The target is the sporulation protein YabP from a Clostridiales bacterium, and the binder is a nanobody. Every structure and binding outcome here is computed, not measured.

Target sequence: MEKIIKEDNQNKNTIESILLNNRKYLKLEGIVEVISTSDTTIYLRLKDTSLCITGEKINIVKLDINSGILEAEGKFSLIKFGKSGNFFKRLFK

Starting nanobody: EVQLVESGGGLVQAGGSLRLSCAASGFTVGDYDMYWYRQAPGKEREWVAAIDKGGQTFYADSVKGRFTISRDNSKNTVYLQMNSLKPEDTAVYYCNVPLLGPDGEFDYYWGQGTQVTVSS

Backbone model:
Amino acid sequence: MEKIIKEDNQNKNTIESILLNNRKYLKLEGIVEVISTSDTTIYLRLKDTSLCITGEKINIVKLDINSGILEAEGKFSLIKFGKSGNFFKRLFK
Amino acid sequence: EVQLVESGGGLVQAGGSLRLSCAASGFTVGDYDMYWYRQAPGKEREWVAAIDKGGQTFYADSVKGRFTISRDNSKNTVYLQMNSLKPEDTAVYYCNVPLLGPDGEFDYYWGQGTQVTVSS
Repeated sequence: MEKIIKEDNQNKNTIESILLNNRKYLKLEGIVEVISTSDTTIYLRLKDTSLCITGEKINIVKLDINSGILEAEGKFSLIKFGKSGNFFKRLFK
Repeated sequence: EVQLVESGGGLVQAGGSLRLSCAASGFTVGDYDMYWYRQAPGKEREWVAAIDKGGQTFYADSVKGRFTISRDNSKNTVYLQMNSLKPEDTAVYYCNVPLLGPDGEFDYYWGQGTQVTVSS
């Protein structure tokens, strides 16, 4: 049996996580794509759903789409999960 | 009609440089976040660089310090300057933009890609 399991394909079993410190610092793990960003909004796709984060004076301080990491500072007010993966799956294809 | 057309790829020796262009039509590049991705044969597509609508730039670790994303709004074009190229950079390079579609959801638009081949 081949010992080499295609580990490069399994590294995408990434845990989704959201860390929000004092509503001023945000760290996201498990992001798949970034859709739109501004000083009031971060809109992005997770594996199965969309995520919309709103606030004021949002500044993205780290972005690595390959590792699925986004870090931001600001004054965050809303975190909303969407069920619109169907729209993104249809359009992304 | 939205279109993205990549160009500037080619064959280059390791250590060399190339500048890729992504000419856009149907939208204004300065109004949207834009991305470069690449895909080598037999591998998953991977993200390379991003420029947001405010002009802030981000890079994958594998290309930091070697690649620079930029844009020229007067030419509606996004660029990827690639320096100190390595054989591992061999891939088809794609630019990408998520745009708001007519149904109120964002659509992802991709170019057809441009081949970059780095020989050792």

Residues are numbered sequentially along each chain, not by an antibody scheme.

The starting design lies along two strands of the target. The binder's D33, Y35 and K53 hydrogen-bond to the stretch from target V34 to T37, while P98, F106 and Y108 of CDR3 gather around target I35. Binder W47, Q56 and F58 cover the other strand and its adjoining loop, from target I60 to N66. Each variant makes its substitutions in the running best, initially this design, and is compared with it.

## Variant 1: K53W

Binder K53, in CDR2, hydrogen-bonds to the backbone of target T37. What happens when tryptophan takes its place?

Prediction: Binding is much weaker, and the starting design stays. The variant cannot be placed on the target with confidence. A rigid indole probably fits poorly where a flexible lysine reaches the backbone.

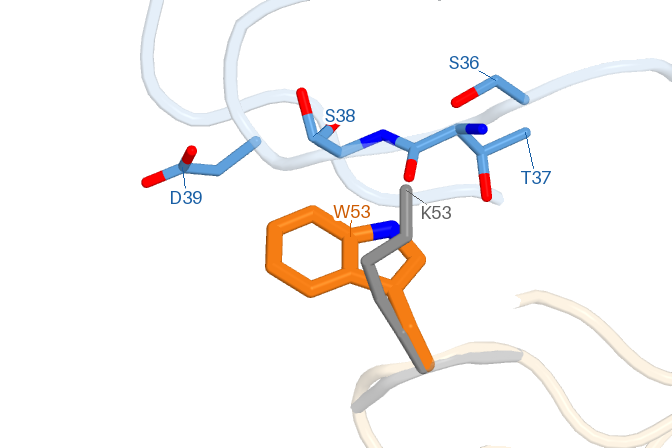
K53W, laid onto the earlier pose near target S36 to D39, with the old side chain gray, the new one orange and target residues blue. Dashes in these pictures mark polar contacts in a single prediction; the discussion ignores those that don't recur across predictions.

## Variant 2: G54R

The neighboring G54 makes no consistent contact with the target. How does an arginine fare here?

Prediction: Predicted affinity is higher, and G54R joins the running best. R54 hydrogen-bonds to the backbone of target I58. Its long side chain likely spans a gap that glycine leaves open.

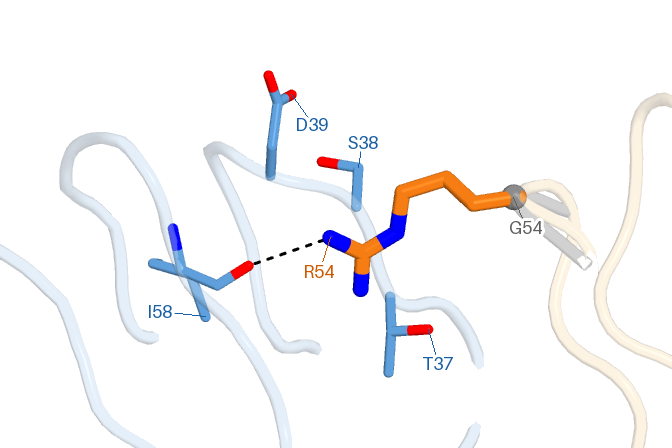
G54R, with the old binder laid onto the new pose, near target T37, S38, D39 and I58.

## Variant 3: Y59F

Binder Y59, in CDR2, only grazes target L63. Does removing its hydroxyl with Y59F matter?

Prediction: Binding is about the same, so the running best keeps tyrosine. F59 grazes L63 just as lightly, suggesting that the hydroxyl contributes little to the interface.

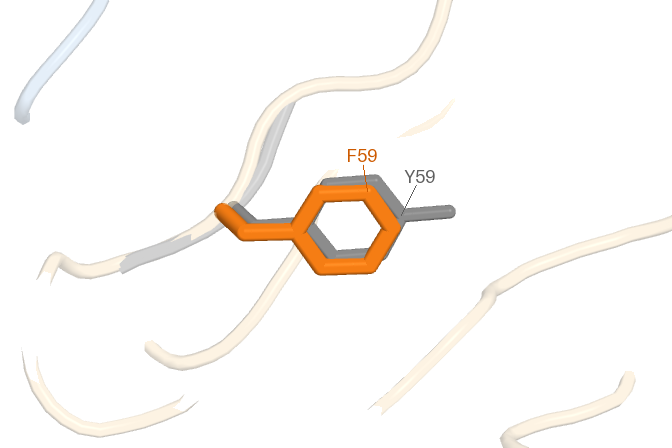
Y59F, with no target residue close enough to be drawn.

## Variant 4: G104A

In CDR3, G104 brushes target K89. What does the added methyl group of G104A do?

Prediction: Affinity hardly changes, and the substitution is not kept. A104 rests against G85 and K89 in a target helix, and its backbone hydrogen-bonds to target S84. There seems to be room for a small side chain, though these contacts bring no clear gain.

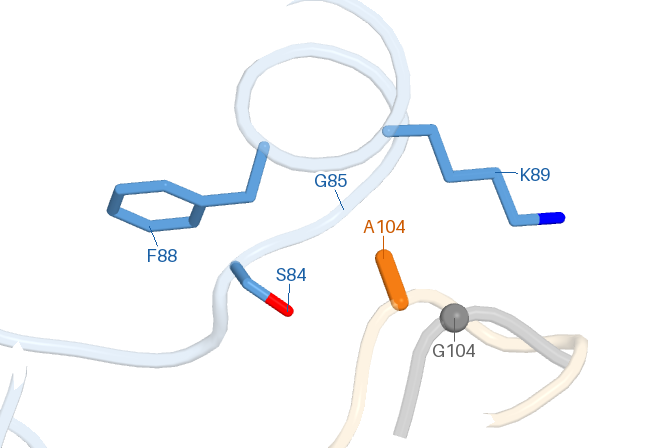
G104A beside target S84, G85, F88 and K89.

## Variant 5: D33E

Binder D33, in CDR1, lies against target S36 and hydrogen-bonds to both the side chain and backbone of target T37. D33E keeps the charge and adds a methylene. How does that affect binding?

Prediction: The substitution is predicted to impair binding and is dropped. E33 still meets S36 and the T37 side chain, but the backbone bond is gone. Aspartate's shorter reach probably suits this strand better.

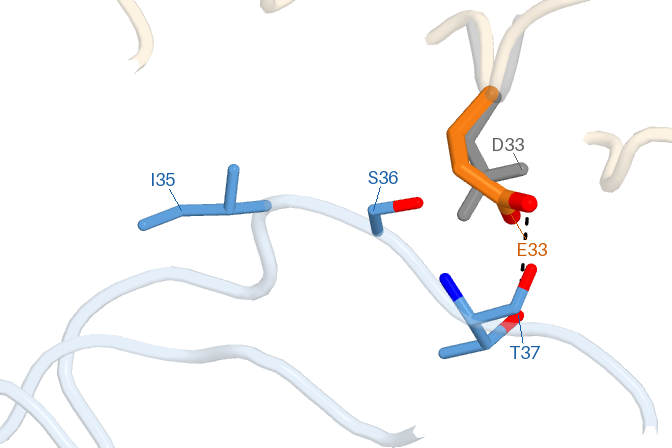
D33E beside target I35, S36 and T37.

## Variant 6: Y35I

Binder Y35 hydrogen-bonds to the backbone of target V34 and nestles against target V34 and I65. What follows from substituting isoleucine?

Prediction: Affinity is far lower, and Y35 stays. No reliable binding arrangement emerges. Isoleucine is hydrophobic but short and without a hydroxyl, so it presumably can neither fill the same space nor bond to the strand.

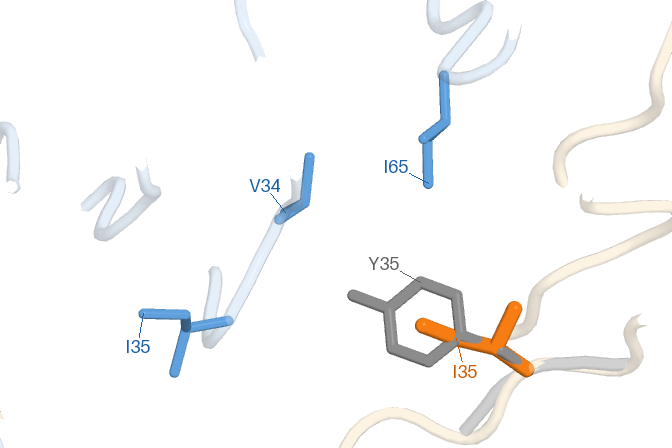
Y35I, laid onto the earlier pose, near target V34, I35 and I65.

## Variant 7: Y108G

In the running best, Y108 of CDR3 lies against target E33 and hydrogen-bonds to it and to the backbone of target V34. What if Y108G removes the side chain?

Prediction: Binding is weaker, so Y108G is set aside. G108 has no lasting contact, the nanobody settles differently, and binder D107 forms a salt bridge with target R45. That bridge apparently does not make up for the lost tyrosine contacts.

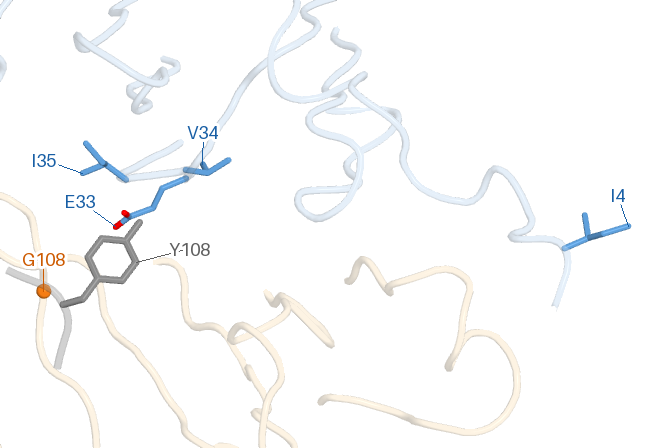
Y108G near target I4, E33, V34 and I35.

## Variant 8: D33Q and P102Q

Binder D33 touches target S36 and bonds to target T37, while P102 in CDR3 skims target K89. How does the design respond when both become glutamine?

Prediction: The pair impairs binding and is not carried forward. Both glutamines keep the earlier contacts, and binder Y35 gains a bond to the backbone of target I35. However, binder K53 loses its hydrogen bonds to target S36 and T37, and R54 loses its bond to target I58. Those losses may explain the drop, but neither substitution can be singled out.

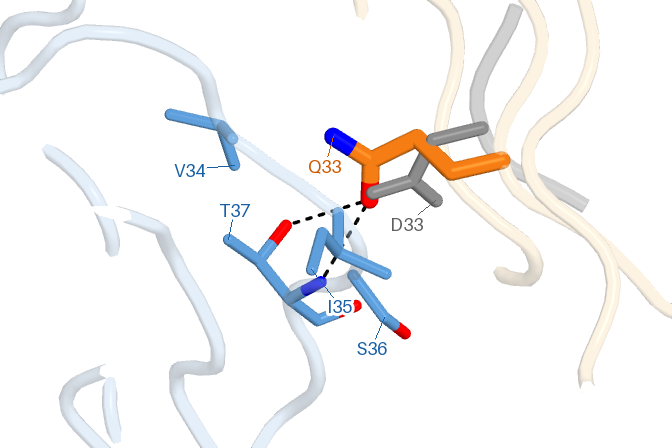
D33Q beside target V34, I35, S36 and T37.

## Variant 9: F58M

Binder F58, in CDR2, sits against target I60 and L63. Methionine is also hydrophobic, but flexible. What does F58M do?

Prediction: Predicted binding is much weaker, and phenylalanine remains. M58 touches target K62 and L63 but leaves I60. A broad, flat ring probably covers this hydrophobic patch in a way that a thin chain cannot.

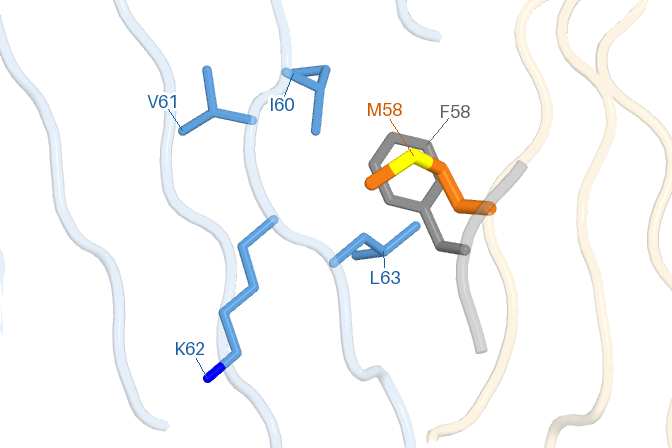
F58M beside target I60, V61, K62 and L63.

## Variant 10: K53Y

In the running best, K53 hydrogen-bonds to target S36 and the backbone of target T37. How does tyrosine do at this position?

Prediction: Affinity is lower, and lysine is retained. Y53 leans on target T37 and S38 and bonds to the side chain and backbone of target D39. Binder R54 and Q56 also gain bonds to target N59. Together with K53W, this suggests that lysine's slim shape and its bonds to the strand are worth more than what a ring offers.

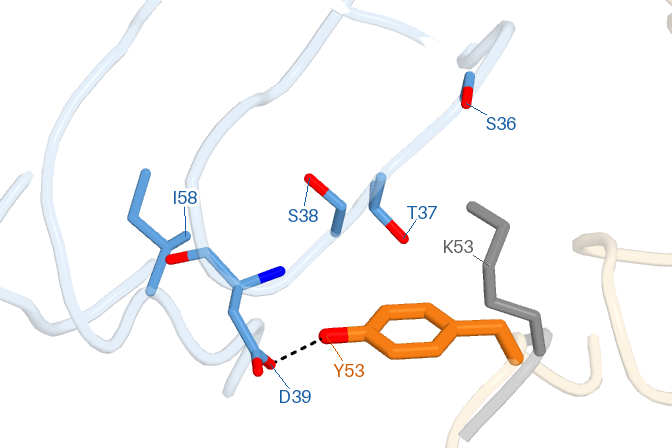
K53Y near target S36, T37, S38, D39 and I58.

## Variant 11: G104S and Y108S

Binder G104 lightly touches target K89, and Y108 engages target E33 and the V34 backbone. What happens with serine at both positions?

Prediction: Together they improve binding, and both enter the running best. The nanobody repositions, with S104 hydrogen-bonding to K89 and S108 to E33. Small hydroxyl side chains may suit both charged partners, offering bonds that the earlier A104 and G108 side chains could not. Neither serine is tested alone, so the credit belongs to the pair.

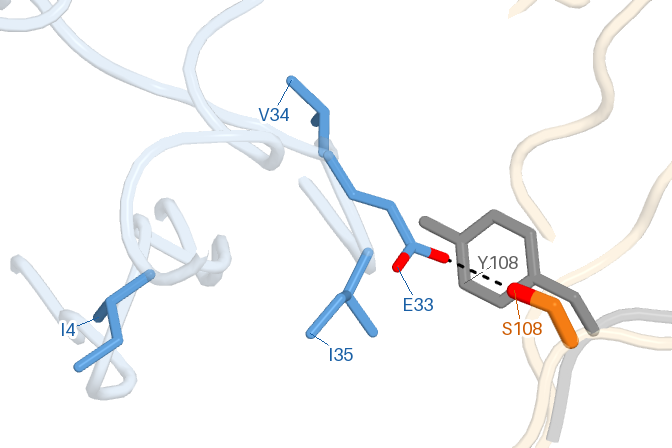
Y108S near target I4, E33, V34 and I35.

## Variant 12: D33R and F58H

Binder D33 meets target S36 and T37, and F58 covers target I60 and L63. What comes of arginine at 33 together with histidine at 58?

Prediction: Binding is far weaker, and both substitutions are discarded. The modelled complex is too uncertain to read contacts from. Arginine is long and reverses the charge, while histidine brings polarity to a hydrophobic patch. Either or both could be responsible.

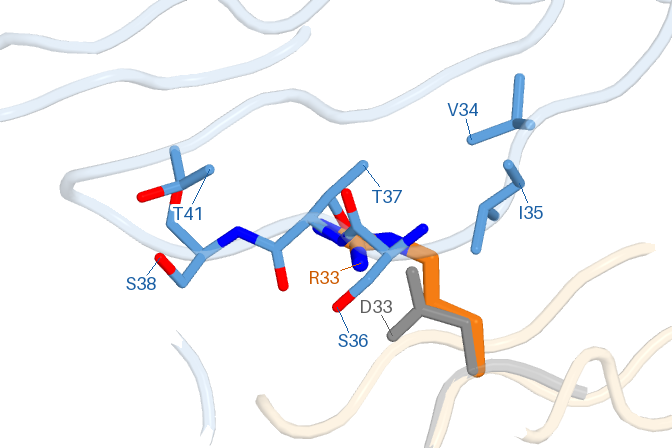
D33R, laid onto the earlier pose, near target V34 to S38 and T41.

## Variant 13: A50V and S104N

Binder A50, in CDR2, makes only glancing contact with target L63, and S104 hydrogen-bonds to target K89. How do the somewhat larger valine and asparagine fare?

Prediction: Affinity falls, leaving the running best unchanged. V50 still only grazes L63. N104 lies against K89 without the hydrogen bond, although its backbone bonds to target S84, and binder F58 gains contact with target K62. Losing the K89 bond is a plausible cause, but valine may contribute too.

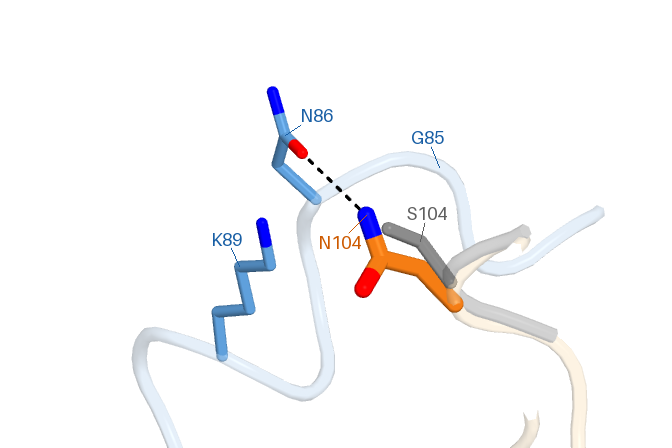
S104N beside target G85, N86 and K89.

## Variant 14: D107Y

Binder D107, in CDR3, has no persistent target partner in the running best. Does tyrosine make a difference?

Prediction: Binding is essentially unchanged, and aspartate stays. Y107 merely brushes target I4, so the position seems peripheral in this pose.

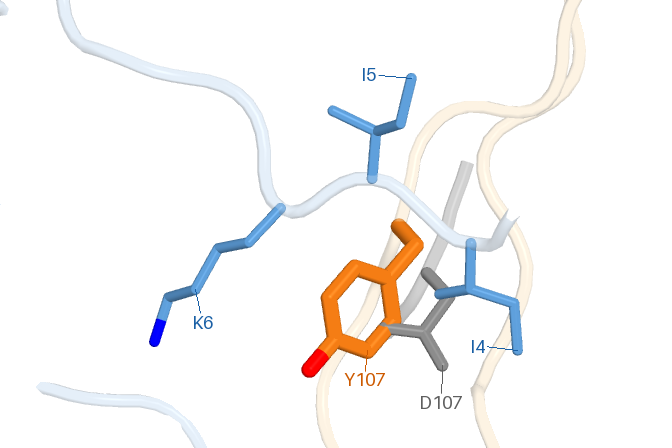
D107Y near target I4, I5 and K6.

## Variant 15: A50Y and S108L

Binder A50 grazes target L63, and S108 hydrogen-bonds to target E33. What is the effect of tyrosine at 50 and leucine at 108?

Prediction: The combination greatly impairs binding and is not kept. Y50 bonds to target T37 and presses on L63, while L108 touches E33 without bonding. Binder R54 and F58 also gain contact with target S38 and K62, respectively. Crowding at 50 or a nonpolar group beside the glutamate could outweigh these additions, but the two effects cannot be separated.

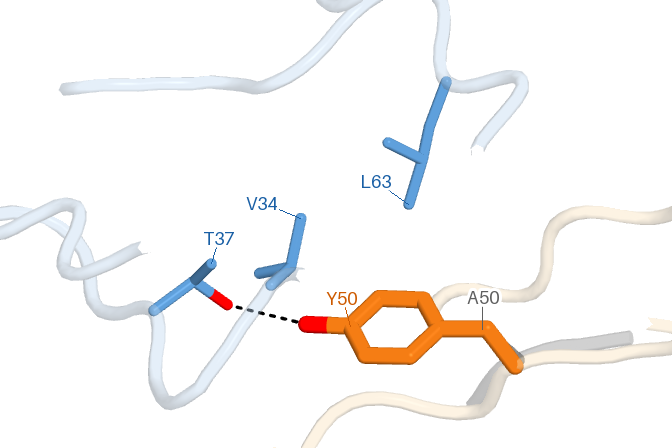
A50Y among target V34, T37 and L63.

## Variant 16: D52L

Binder D52, in CDR2, just reaches target T37. What happens when leucine, similar in shape but nonpolar, replaces it?

Prediction: Predicted binding is stronger, and D52L becomes part of the running best. L52 settles against target I60, while binder F58 adds contact with target K62 and S104 rests against target K89. Leucine probably extends the hydrophobic contact around I60, where a carboxylate has little to offer.

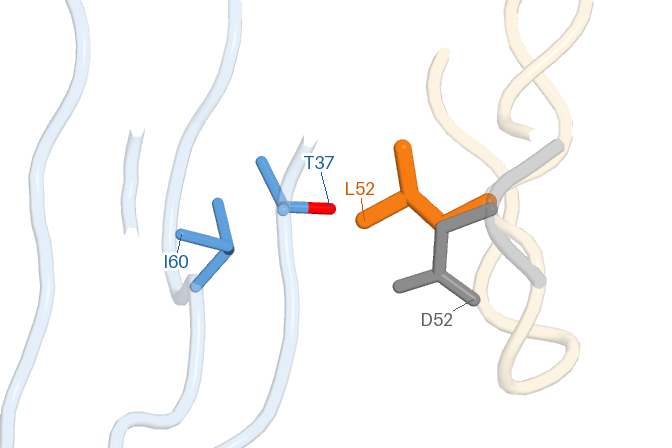
D52L beside target T37 and I60.

## What the target wants

The best design overall carries D52L, G54R, G104S and Y108S. Its modelled interface is confident, and its predicted affinity is much higher than that of the starting design.

Final nanobody: EVQLVESGGGLVQAGGSLRLSCAASGFTVGDYDMYWYRQAPGKEREWVAAILKRGQTFYADSVKGRFTISRDNSKNTVYLQMNSLKPEDTAVYYCNVPLLGPDSEFDSYWGQGTQVTVSS

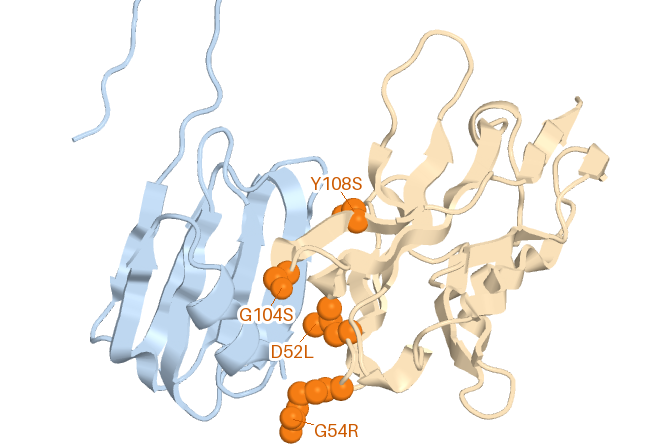
The whole final complex, with the target pale blue, the binder pale orange and side chains that differ from the start as orange spheres.

Along the target strand from E33 to T37, the predictions favor well-fitted hydrogen-bonding side chains: a short aspartate at binder 33, tyrosine at 35 and a slender lysine at 53. On the target's I60 and L63 patch, they favor hydrophobic cover from phenylalanine at 58 and leucine at 52. Arginine is preferred to glycine at 54, although in the final model it lies against target D39 instead of bonding to I58.

In CDR3, the predictions favor serines at 104 and 108 as a pair, bonding to target K89 and E33. Other final contacts go untested: binder W47 covers target L63 to N66, F106 meets target I35, Y43, F88 and F92, and E105 forms a salt bridge with target K83.

The predictions argue against aromatic rings at binder 53, longer side chains at 33, giving up the rings at 35 or 58, and glycine at 108. Enlarging 50 is also suspect, though it is only tried alongside other substitutions. The changes tried at 59 and 107 matter little. Extra contacts alone do not ensure stronger predicted binding, especially when they come at the cost of existing hydrogen bonds.